# Editing an antibody Fv against a YbjN domain-containing protein

The target is a YbjN domain-containing protein from Flavobacteriaceae: MNNKEIAAELSKLNNIRIVDDNPGYWVILLENFQLHIITDEKANRMRIICPIKDTSDLKKNQLKEAMQAHFHKALDTKYAIYDERIWSVYTHYLKELTAEMFLDAISQVFHGANNFGDSYSSSNLFFSAGDT

The starting Fv, numbered sequentially along each chain: VH: DVQLQESGPSLVKPSQTLSLTCSVTGDSITNSRRSWIRKFPGNRLEYMGYVTKSGGTRYNPSLKSRISITRDTSKNQYYLDLNSVTTEDTATYYCANDDDGYWGQGTLVTVSA VL: DIVLTQSPATLSVTPGNSVSLSCRASQSVLAFLHWYQQKSHESPRLLIKYAALLESGIPSRFRGRGRGTRFRLSINSVETEDFGMYFCQQDLKTLHTFGGGTKLEIK

Predicted complex (target, then binder):
């Protein structure tokens, strides 16, 4: 993808607020989370970062549980600490990124953030194995 | 509607403790971080500190030895205590949910003999 | 540690003209920069979150842009109700910091 294609995919999403004036940087508000989407076309990079909570709010075992989740549950995302906050993070090459991968990355970052302190999963498979 | 309201003394003597209450209506204080911010004469804003959703605290390093922020979730209130005040602590004090942009009306606290 | 430097300190403008206010950060804040307006005897009012997201109820003549260390707030066709103080704030780094403010006044 490129910046124009990312902007096009984001414009199709409902229930989000998008920053249209900053090429290569978008903020989307999804429920109570802020997902920051950052591209660098020259470096061929894309990141999605989402702040979760202040590290002073972490319970003793939550960092260990987050690290354990990276093996199976986090999928293509990771939890990371930056400046006394924990974040849900996704990175990928920009040119090789497809629209389906991009939309899935948004979903993974959001679910990873929303499930922190509970399942620590970036997948929505917890809700149902089948559609009814 | 969400409302934040500061209450406490408007005059405090040097070396005393400044104590303020923020009363919150229309929202639970556990839904967001809750901050204290002050505005000095001359329009300079200073972020004093906050209490997090889970009750953790973070303080401005310049105030760390003198500041305490606490809360009472059953009353939906949170508090500022600033010890050993001087005339340099004269300011308008705001309580805020700065994540959502809700601020109290502010209360002027004057520190003088 | 992040210092926000706002310029100019005072900006005089005739209503109907457009203005631009600057905020510069001593290190990158990504887009974690927000703009407030404060009129005399009022509480600060959030205008813009995340550099460019206009808050609900804020007139579309307000526009923010920038990322990293350089940010601008623009007001297209200033109205008499727009005069007052304008502050930028960052919340990427703890603790959060404010700029020194820009006073927008009638020329």
């Amino acid at each position: 993808m490129n910046n124009k294609e990312i902007a096009a995919e984001l414009s199709k999403l409902n229930n989000i607020r998008i920053v249209d004036d900053n090429p290569g940087y978008w903020v989307i508000l999804l429920e109570n989370f802020q997902l920051h989407i950052i591209t660098d076309e020259k470096a061929n990079r894309m990141r999605i970062i989402c702040p979760i909570k202040d590290t002073s709010d972490l319970k003793k075992n939550q960092l260990k549980e987050a690290m354990q989740a990276h093996f199976h549950k986090a999928l293509d995302t990771k939890y990371a600490i930056y400046d006394e906050r924990i974040w849900s993070v996704y990175t990928h090459y920009l040119k090789e990124l497809t629209a389906e991968m991009f939309l899935d990355a948004i979903s993974q970052v959001f679910h990873g953030a929303n499930n922190f302190g509970d399942s620590y999963s970036s997948s929505n498979l917890f809700f149902s194995a089948g559609d009814t | 509607d969400v409302q934040l309201q500061e209450s406490g003394p408007s005059l405090v003597k040097p070396s005393q403790t400044l104590s303020l209450t923020c009363s919150v209506t229309g929202d639970s204080i556990t839904n967001s971080r809750r901050s204290w911010i002050r505005k000095f004469p001359g329009n300079r804003l200073e972020y004093m500190g906050y209490v997090t959703k889970s009750g953790g605290t973070r303080y401005n390093p310049s105030l760390k030895s003198r500041i305490s922020i606490t809360r009472d979730t059953s009353k939906n209130q949170y508090y500022l205590d600033l010890n050993s005040v001087t005339t340099e602590d004269t300011a308008t004090y705001y309580c805020a949910n700065d994540d959502d942009g809700y601020w109290g009306q502010g209360t002027l606290v004057t520190v003088s003999a | 540690d992040i210092v926000l430097t706002q310029s100019p300190a005072t900006l005089s403008v005739t209503p109907g003209n457009s203005v631009s206010l600057s905020c510069r950060a001593s290190q990158s804040v990504l887009a974690f920069l927000h703009w407030y307006q404060q009129k005399s005897h009022e509480s600060p009012r959030l205008l813009i979150k995340y550099a460019a997201l206009l808050e609900s109820g804020i007139p579309s003549r307000f526009r923010g842009r920038g990322r990293g260390t350089r940010f601008r707030l623009s007001i297209n066709s200033v109205e008499t109700e727009d005069f007052g103080m304008y502050f930028c704030q960052q919340d990427l780094k703890t603790l959060h910091t404010f700029g020194g403010g820009t006073k927008l006044e009638i020329k």

Every structure and outcome here is a computed prediction, with no experiment to confirm it.

Mutant 1. Light-chain E55R ranks about level with the parent, which is the starting design. Light-chain Glu55, in CDR-L2, only grazes target Arg17, and the new arginine makes no lasting contact. The position probably lies too far toward the edge of the interface for a charge reversal to matter. The edit is not kept.

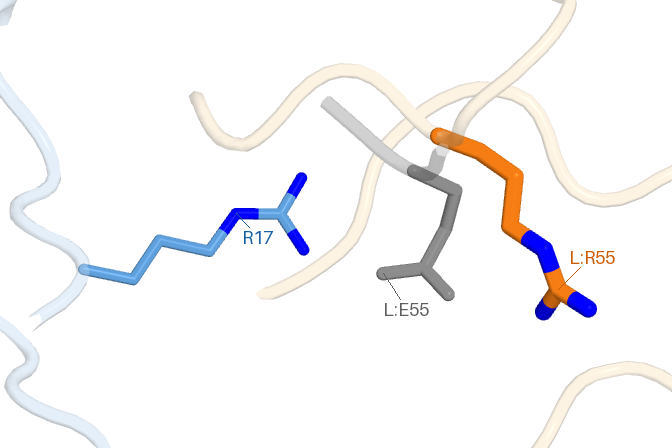
Light-chain E55R beside target Arg17, with the old side chain in gray, the new one in orange and the target in blue. Here and below, any dashes link polar atoms that lie close in one sampled model; the text counts only contacts that most of the models share.

Mutant 2. Light-chain L30R is expected to hurt greatly. In the parent, this CDR-L1 leucine rests against target Tyr25. The mutant cannot be placed reliably on the target, so its contacts are unknown, but a long, charged side chain is plausibly a poor substitute for a hydrophobic one against this ring. The leucine stays.

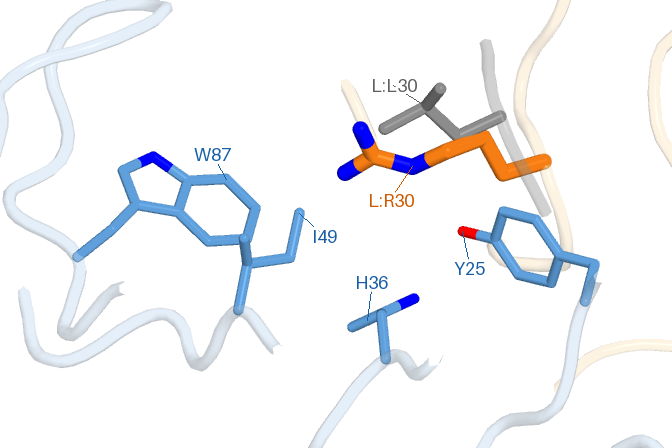
Light-chain L30R with target Tyr25, His36, Ile49 and Trp87.

Mutant 3. Heavy-chain T57S with light-chain Y50R/D91S ranks far lower and is dropped. In the parent, heavy-chain Thr57 in CDR-H2 has no stable partner, and light-chain Asp91 in CDR-L3 hydrogen-bonds through its backbone to target Arg85. Light-chain Tyr50, in CDR-L2, lies against target Val27, Gln34 and His36 and hydrogen-bonds to Gln34. Arginine may suit that largely uncharged patch poorly, but with simultaneous edits and no dependable model of the complex, the cause remains open.

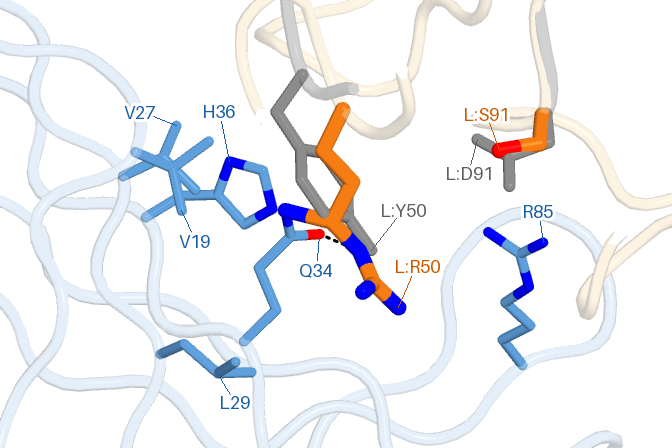
Light-chain Y50R/D91S with target Val27, Gln34, His36 and Arg85.

Mutant 4. With heavy-chain S54T and light-chain Y50R/T94V, predicted affinity is far lower, and the parent stands. Heavy-chain Ser54 in CDR-H2 and light-chain Thr94 in CDR-L3 use their backbones to hydrogen-bond to target Asp57 and Asp83, respectively. Such bonds can survive a side-chain swap, although this mutant's placement is too uncertain to tell. Light-chain Y50R is shared with mutant 3, which makes it a suspect without isolating it.

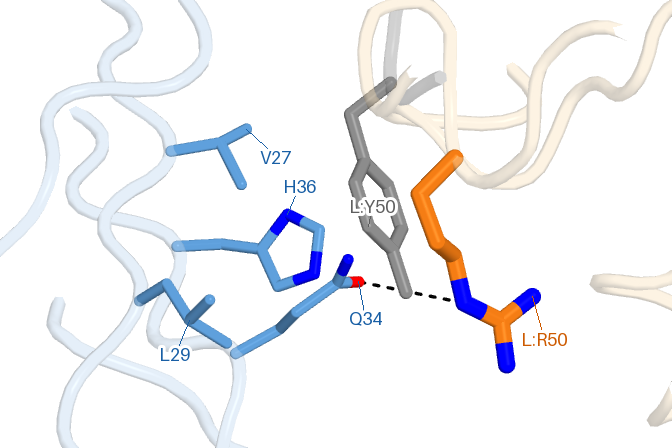
Light-chain Y50R with target Val27, Leu29, Gln34 and His36.

Mutant 5. Heavy-chain T52Q is predicted to impair binding severely. The parent's threonine, in CDR-H2, sits against target Asp54 and hydrogen-bonds to target Asp57. No trustworthy arrangement emerges with glutamine. It can also donate hydrogen bonds, but its extra length may overshoot a site that fits a short hydroxyl side chain. Threonine is retained.

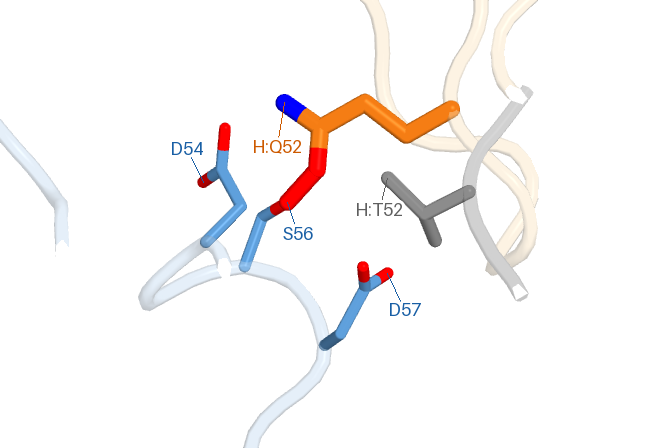
Heavy-chain T52Q with target Asp54, Ser56 and Asp57.

Mutant 6. Heavy-chain R58S with light-chain L92V/K93R ranks much lower and is set aside. Heavy-chain Arg58, in CDR-H2, forms salt bridges with target Asp54 and Glu84 and a hydrogen bond with Thr55. In CDR-L3, light-chain Leu92 meets target Tyr82 and Trp87, while light-chain Lys93 touches target Asp83. Serine cannot form salt bridges, and valine has less reach than leucine. Either could contribute, but the mutant gives no reliable complex to inspect.

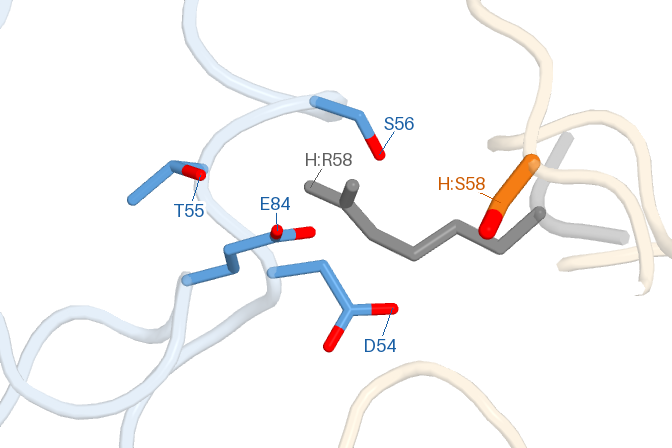
Heavy-chain R58S with target Asp54, Thr55, Ser56 and Glu84.

Mutant 7. Light-chain H96Q leaves predicted affinity essentially unchanged. The CDR-L3 histidine has no persistent target contact, and glutamine merely brushes target Arg85. A salt bridge appears between that arginine and light-chain Asp91, so an added charge pair does not guarantee a higher rank. The parent remains.

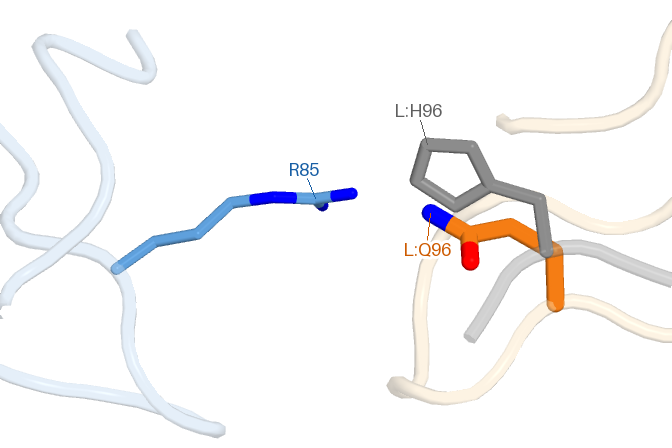
Light-chain H96Q with target Arg85.

Mutant 8. Heavy-chain G56N is expected to help. Glycine at this CDR-H2 position scarcely reaches target Ser56, whereas asparagine lies against it and hydrogen-bonds to its backbone. The small amide apparently fills an unused polar site, outweighing the loss of the backbone hydrogen bond from heavy-chain Ser54 to target Asp57. This mutant becomes the parent.

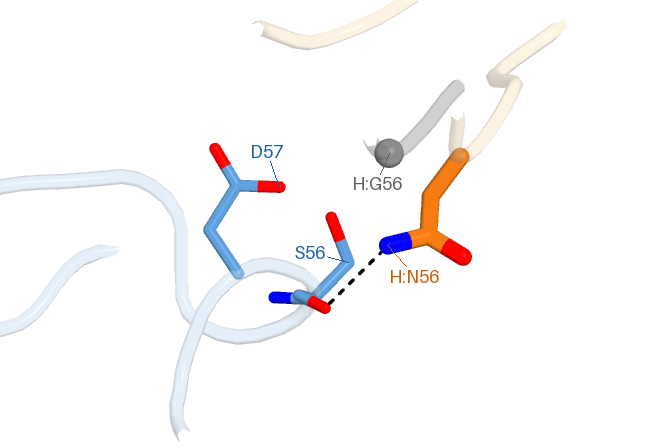
Heavy-chain G56N with target Ser56 and Asp57.

Mutant 9. Predicted affinity is lower with heavy-chain T52G, so it is not adopted. Glycine gives up threonine's packing against target Asp54 and Asp57 and its hydrogen bond to Asp57. Target Asp54 also switches its salt bridge from heavy-chain Arg58 to heavy-chain Arg33 in CDR-H1, which now sits near the like charge of target Arg85. Taken with mutant 5, this suggests that the site needs a side chain, and a compact one.

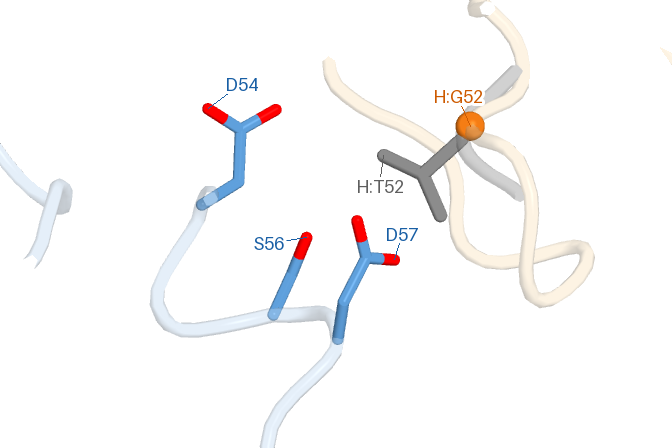
Heavy-chain T52G with target Asp54, Ser56 and Asp57.

Mutant 10. Light-chain D91S, now alone, ranks higher and is carried forward. Aspartate's backbone hydrogen bond to target Arg85 gives way to a glancing contact. Heavy-chain Arg58 trades its salt bridges with target Asp54 and Glu84 for a bridge with Asp83, and light-chain Ala52 leaves target Val19. Heavy-chain Arg33 pairs with target Asp54, near Arg85, but it also does so in mutant 9, so the contacts do not clearly explain the gain. The result does suggest that mutant 3 suffers from its other edits.

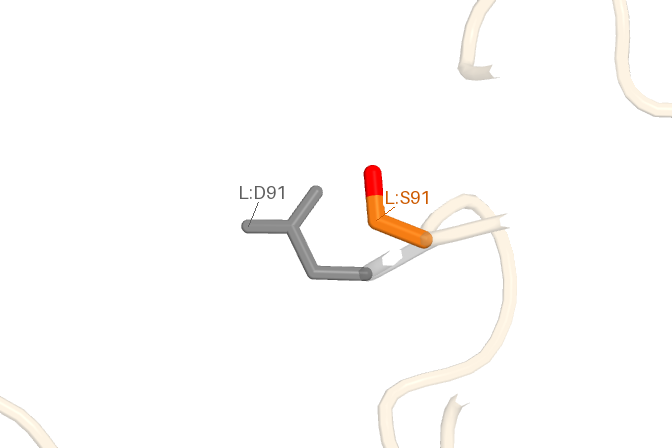
Close-up of light-chain D91S.

Mutant 11. Heavy-chain T52R/R58Y with light-chain T94W is expected to hurt badly and is discarded. Arginine replaces the compact threonine beside target Asp54 and Asp57, tyrosine removes the charge that pairs with target Asp83, and tryptophan adds bulk where the light-chain backbone bonds to that same aspartate. Crowding and lost charge pairing are both plausible, though the mutant's position on the target is unresolved.

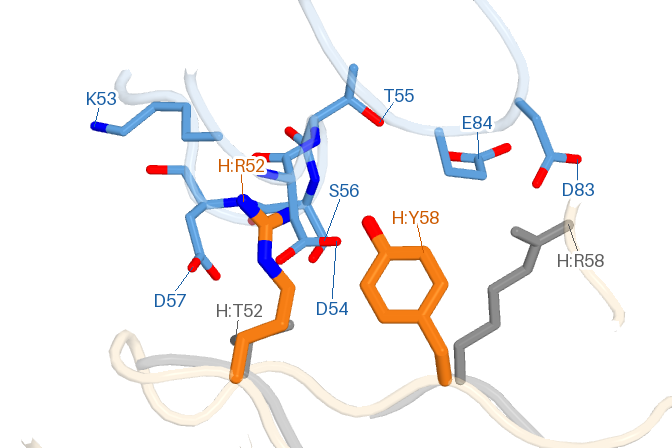
Heavy-chain T52R/R58Y laid onto the parent's pose, with target Asp54, Asp57, Asp83 and Glu84.

Mutant 12. Light-chain F32E is predicted to impair binding sharply. The CDR-L1 phenylalanine nestles against target His36, Ile49 and Trp87. Glutamate keeps contact with His36 and hydrogen-bonds to it, but loses the hydrophobic partners. Other contacts come and go around the interface, yet the likeliest cost is putting a charge where an aromatic ring covers nonpolar surface. Phenylalanine stays.

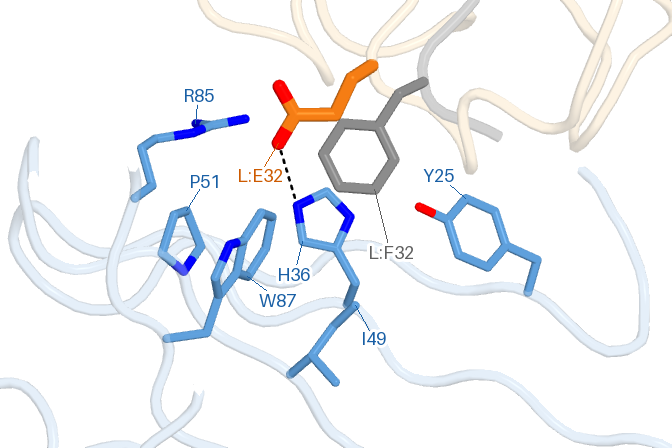
Light-chain F32E with target His36, Ile49, Pro51 and Trp87.

Mutant 13. Light-chain F32L/A52H/L92T ranks far below the parent and is not kept. Leucine removes the ring facing target His36, Ile49 and Trp87. Histidine enlarges a CDR-L2 alanine lying against target Asp21 and Asn22, and threonine puts a shorter, more polar group where leucine meets target Tyr82. Poorer packing is a reasonable guess, but there is no credible model of this complex, and no single edit can be blamed.

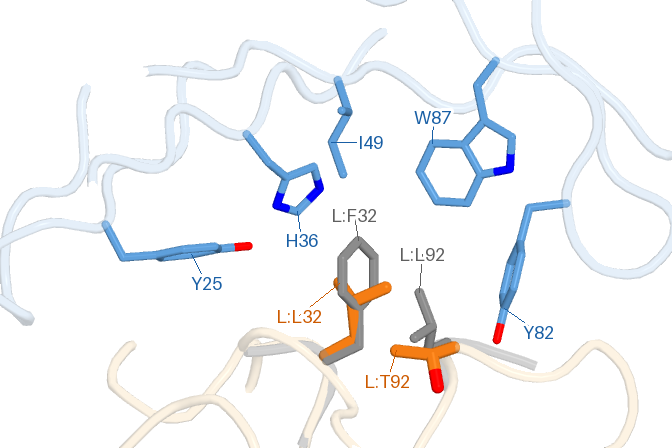
Light-chain F32L/L92T laid onto the parent's pose, with target His36, Ile49, Tyr82 and Trp87.

Mutant 14. Heavy-chain S54R with light-chain Y50T/L53F is predicted to improve binding, and all three edits enter the parent. Heavy-chain Arg54 stays against target Asp57, now hydrogen-bonding to its backbone. Light-chain Thr50 preserves tyrosine's contact with target Val27 and hydrogen bond to Gln34, but no longer reaches His36. Nearby in CDR-L2, light-chain Phe53 lies against target Arg17 and Val27, whereas leucine touches Val19. Light-chain Ala31 gains contacts with target Val19 and Tyr25, while light-chain contacts with target Ile49 and Asn22 are lost. The smaller threonine may make room for the neighboring ring, but the credit belongs to the set.

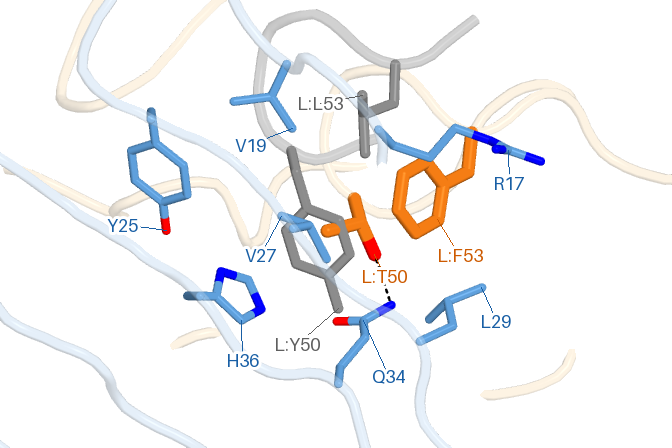
Light-chain Y50T/L53F with target Arg17, Val19, Val27, Gln34 and His36.

Mutant 15. For heavy-chain R54S with light-chain F53A/S91D, predicted affinity is much lower, and the parent is retained. Heavy-chain Ser54 still hydrogen-bonds to target Asp57, and light-chain residue 91 bonds through its backbone to target Arg85 in both designs. Light-chain Ala53 touches target Val19 but loses Arg17 and Val27. Heavy-chain Arg58 returns from target Asp83 to Asp54 and Glu84, and heavy-chain Arg33 loses its salt bridge. Removing the ring and reversing the edit from mutant 10 may both contribute.

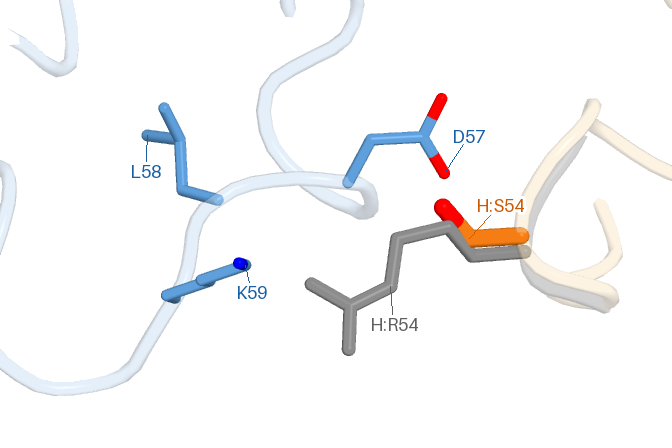
Heavy-chain R54S with target Asp57, Leu58 and Lys59.

The best design is mutant 14, which carries heavy-chain S54R/G56N and light-chain Y50T/L53F/D91S. It ranks far higher than the start, and its interface is modelled with confidence. Its sequence is: VH: DVQLQESGPSLVKPSQTLSLTCSVTGDSITNSRRSWIRKFPGNRLEYMGYVTKRGNTRYNPSLKSRISITRDTSKNQYYLDLNSVTTEDTATYYCANDDDGYWGQGTLVTVSA VL: DIVLTQSPATLSVTPGNSVSLSCRASQSVLAFLHWYQQKSHESPRLLIKTAAFLESGIPSRFRGRGRGTRFRLSINSVETEDFGMYFCQQSLKTLHTFGGGTKLEIK

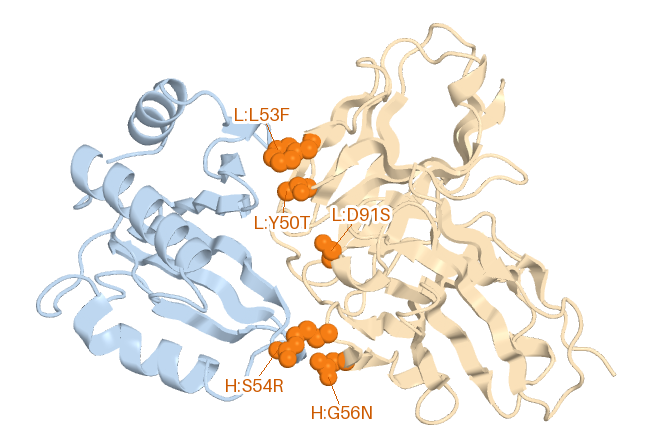
The final complex, with the target in pale blue, the binder in pale orange and side chains that differ from the start as orange spheres.

Against this target, the predictions favor hydrophobic packing from the light chain. Light-chain Leu30 covers target Tyr25, and light-chain Phe32 covers target His36, Pro51 and Trp87. The charged replacement tried at each is very costly. Light-chain Leu92 against target Tyr82 and Trp87, light-chain Phe53 against target Arg17 and Val27, and a neutral hydroxyl side chain at light-chain position 50 for target Gln34 also look useful, though the evidence comes only from combined edits. Serine is favored over aspartate at light-chain position 91. Light-chain framework Arg63, Arg65 and Arg67 form salt bridges with the target's Asp20 and Asp21 loop, but no mutant tests them.

From the heavy chain, the predictions favor well-fitted polar side chains: Thr52 against target Asp54 and Asp57, and Asn56 reaching the backbone of target Ser56. Heavy-chain Arg33, Arg54 and Arg58 complement the acidic surface, although none is tested alone. The changes to avoid are adding charge to the light chain's packing positions, lengthening or removing the side chain of heavy-chain Thr52 and, less certainly, giving up the charge of heavy-chain Arg58 or the ring of light-chain Phe53.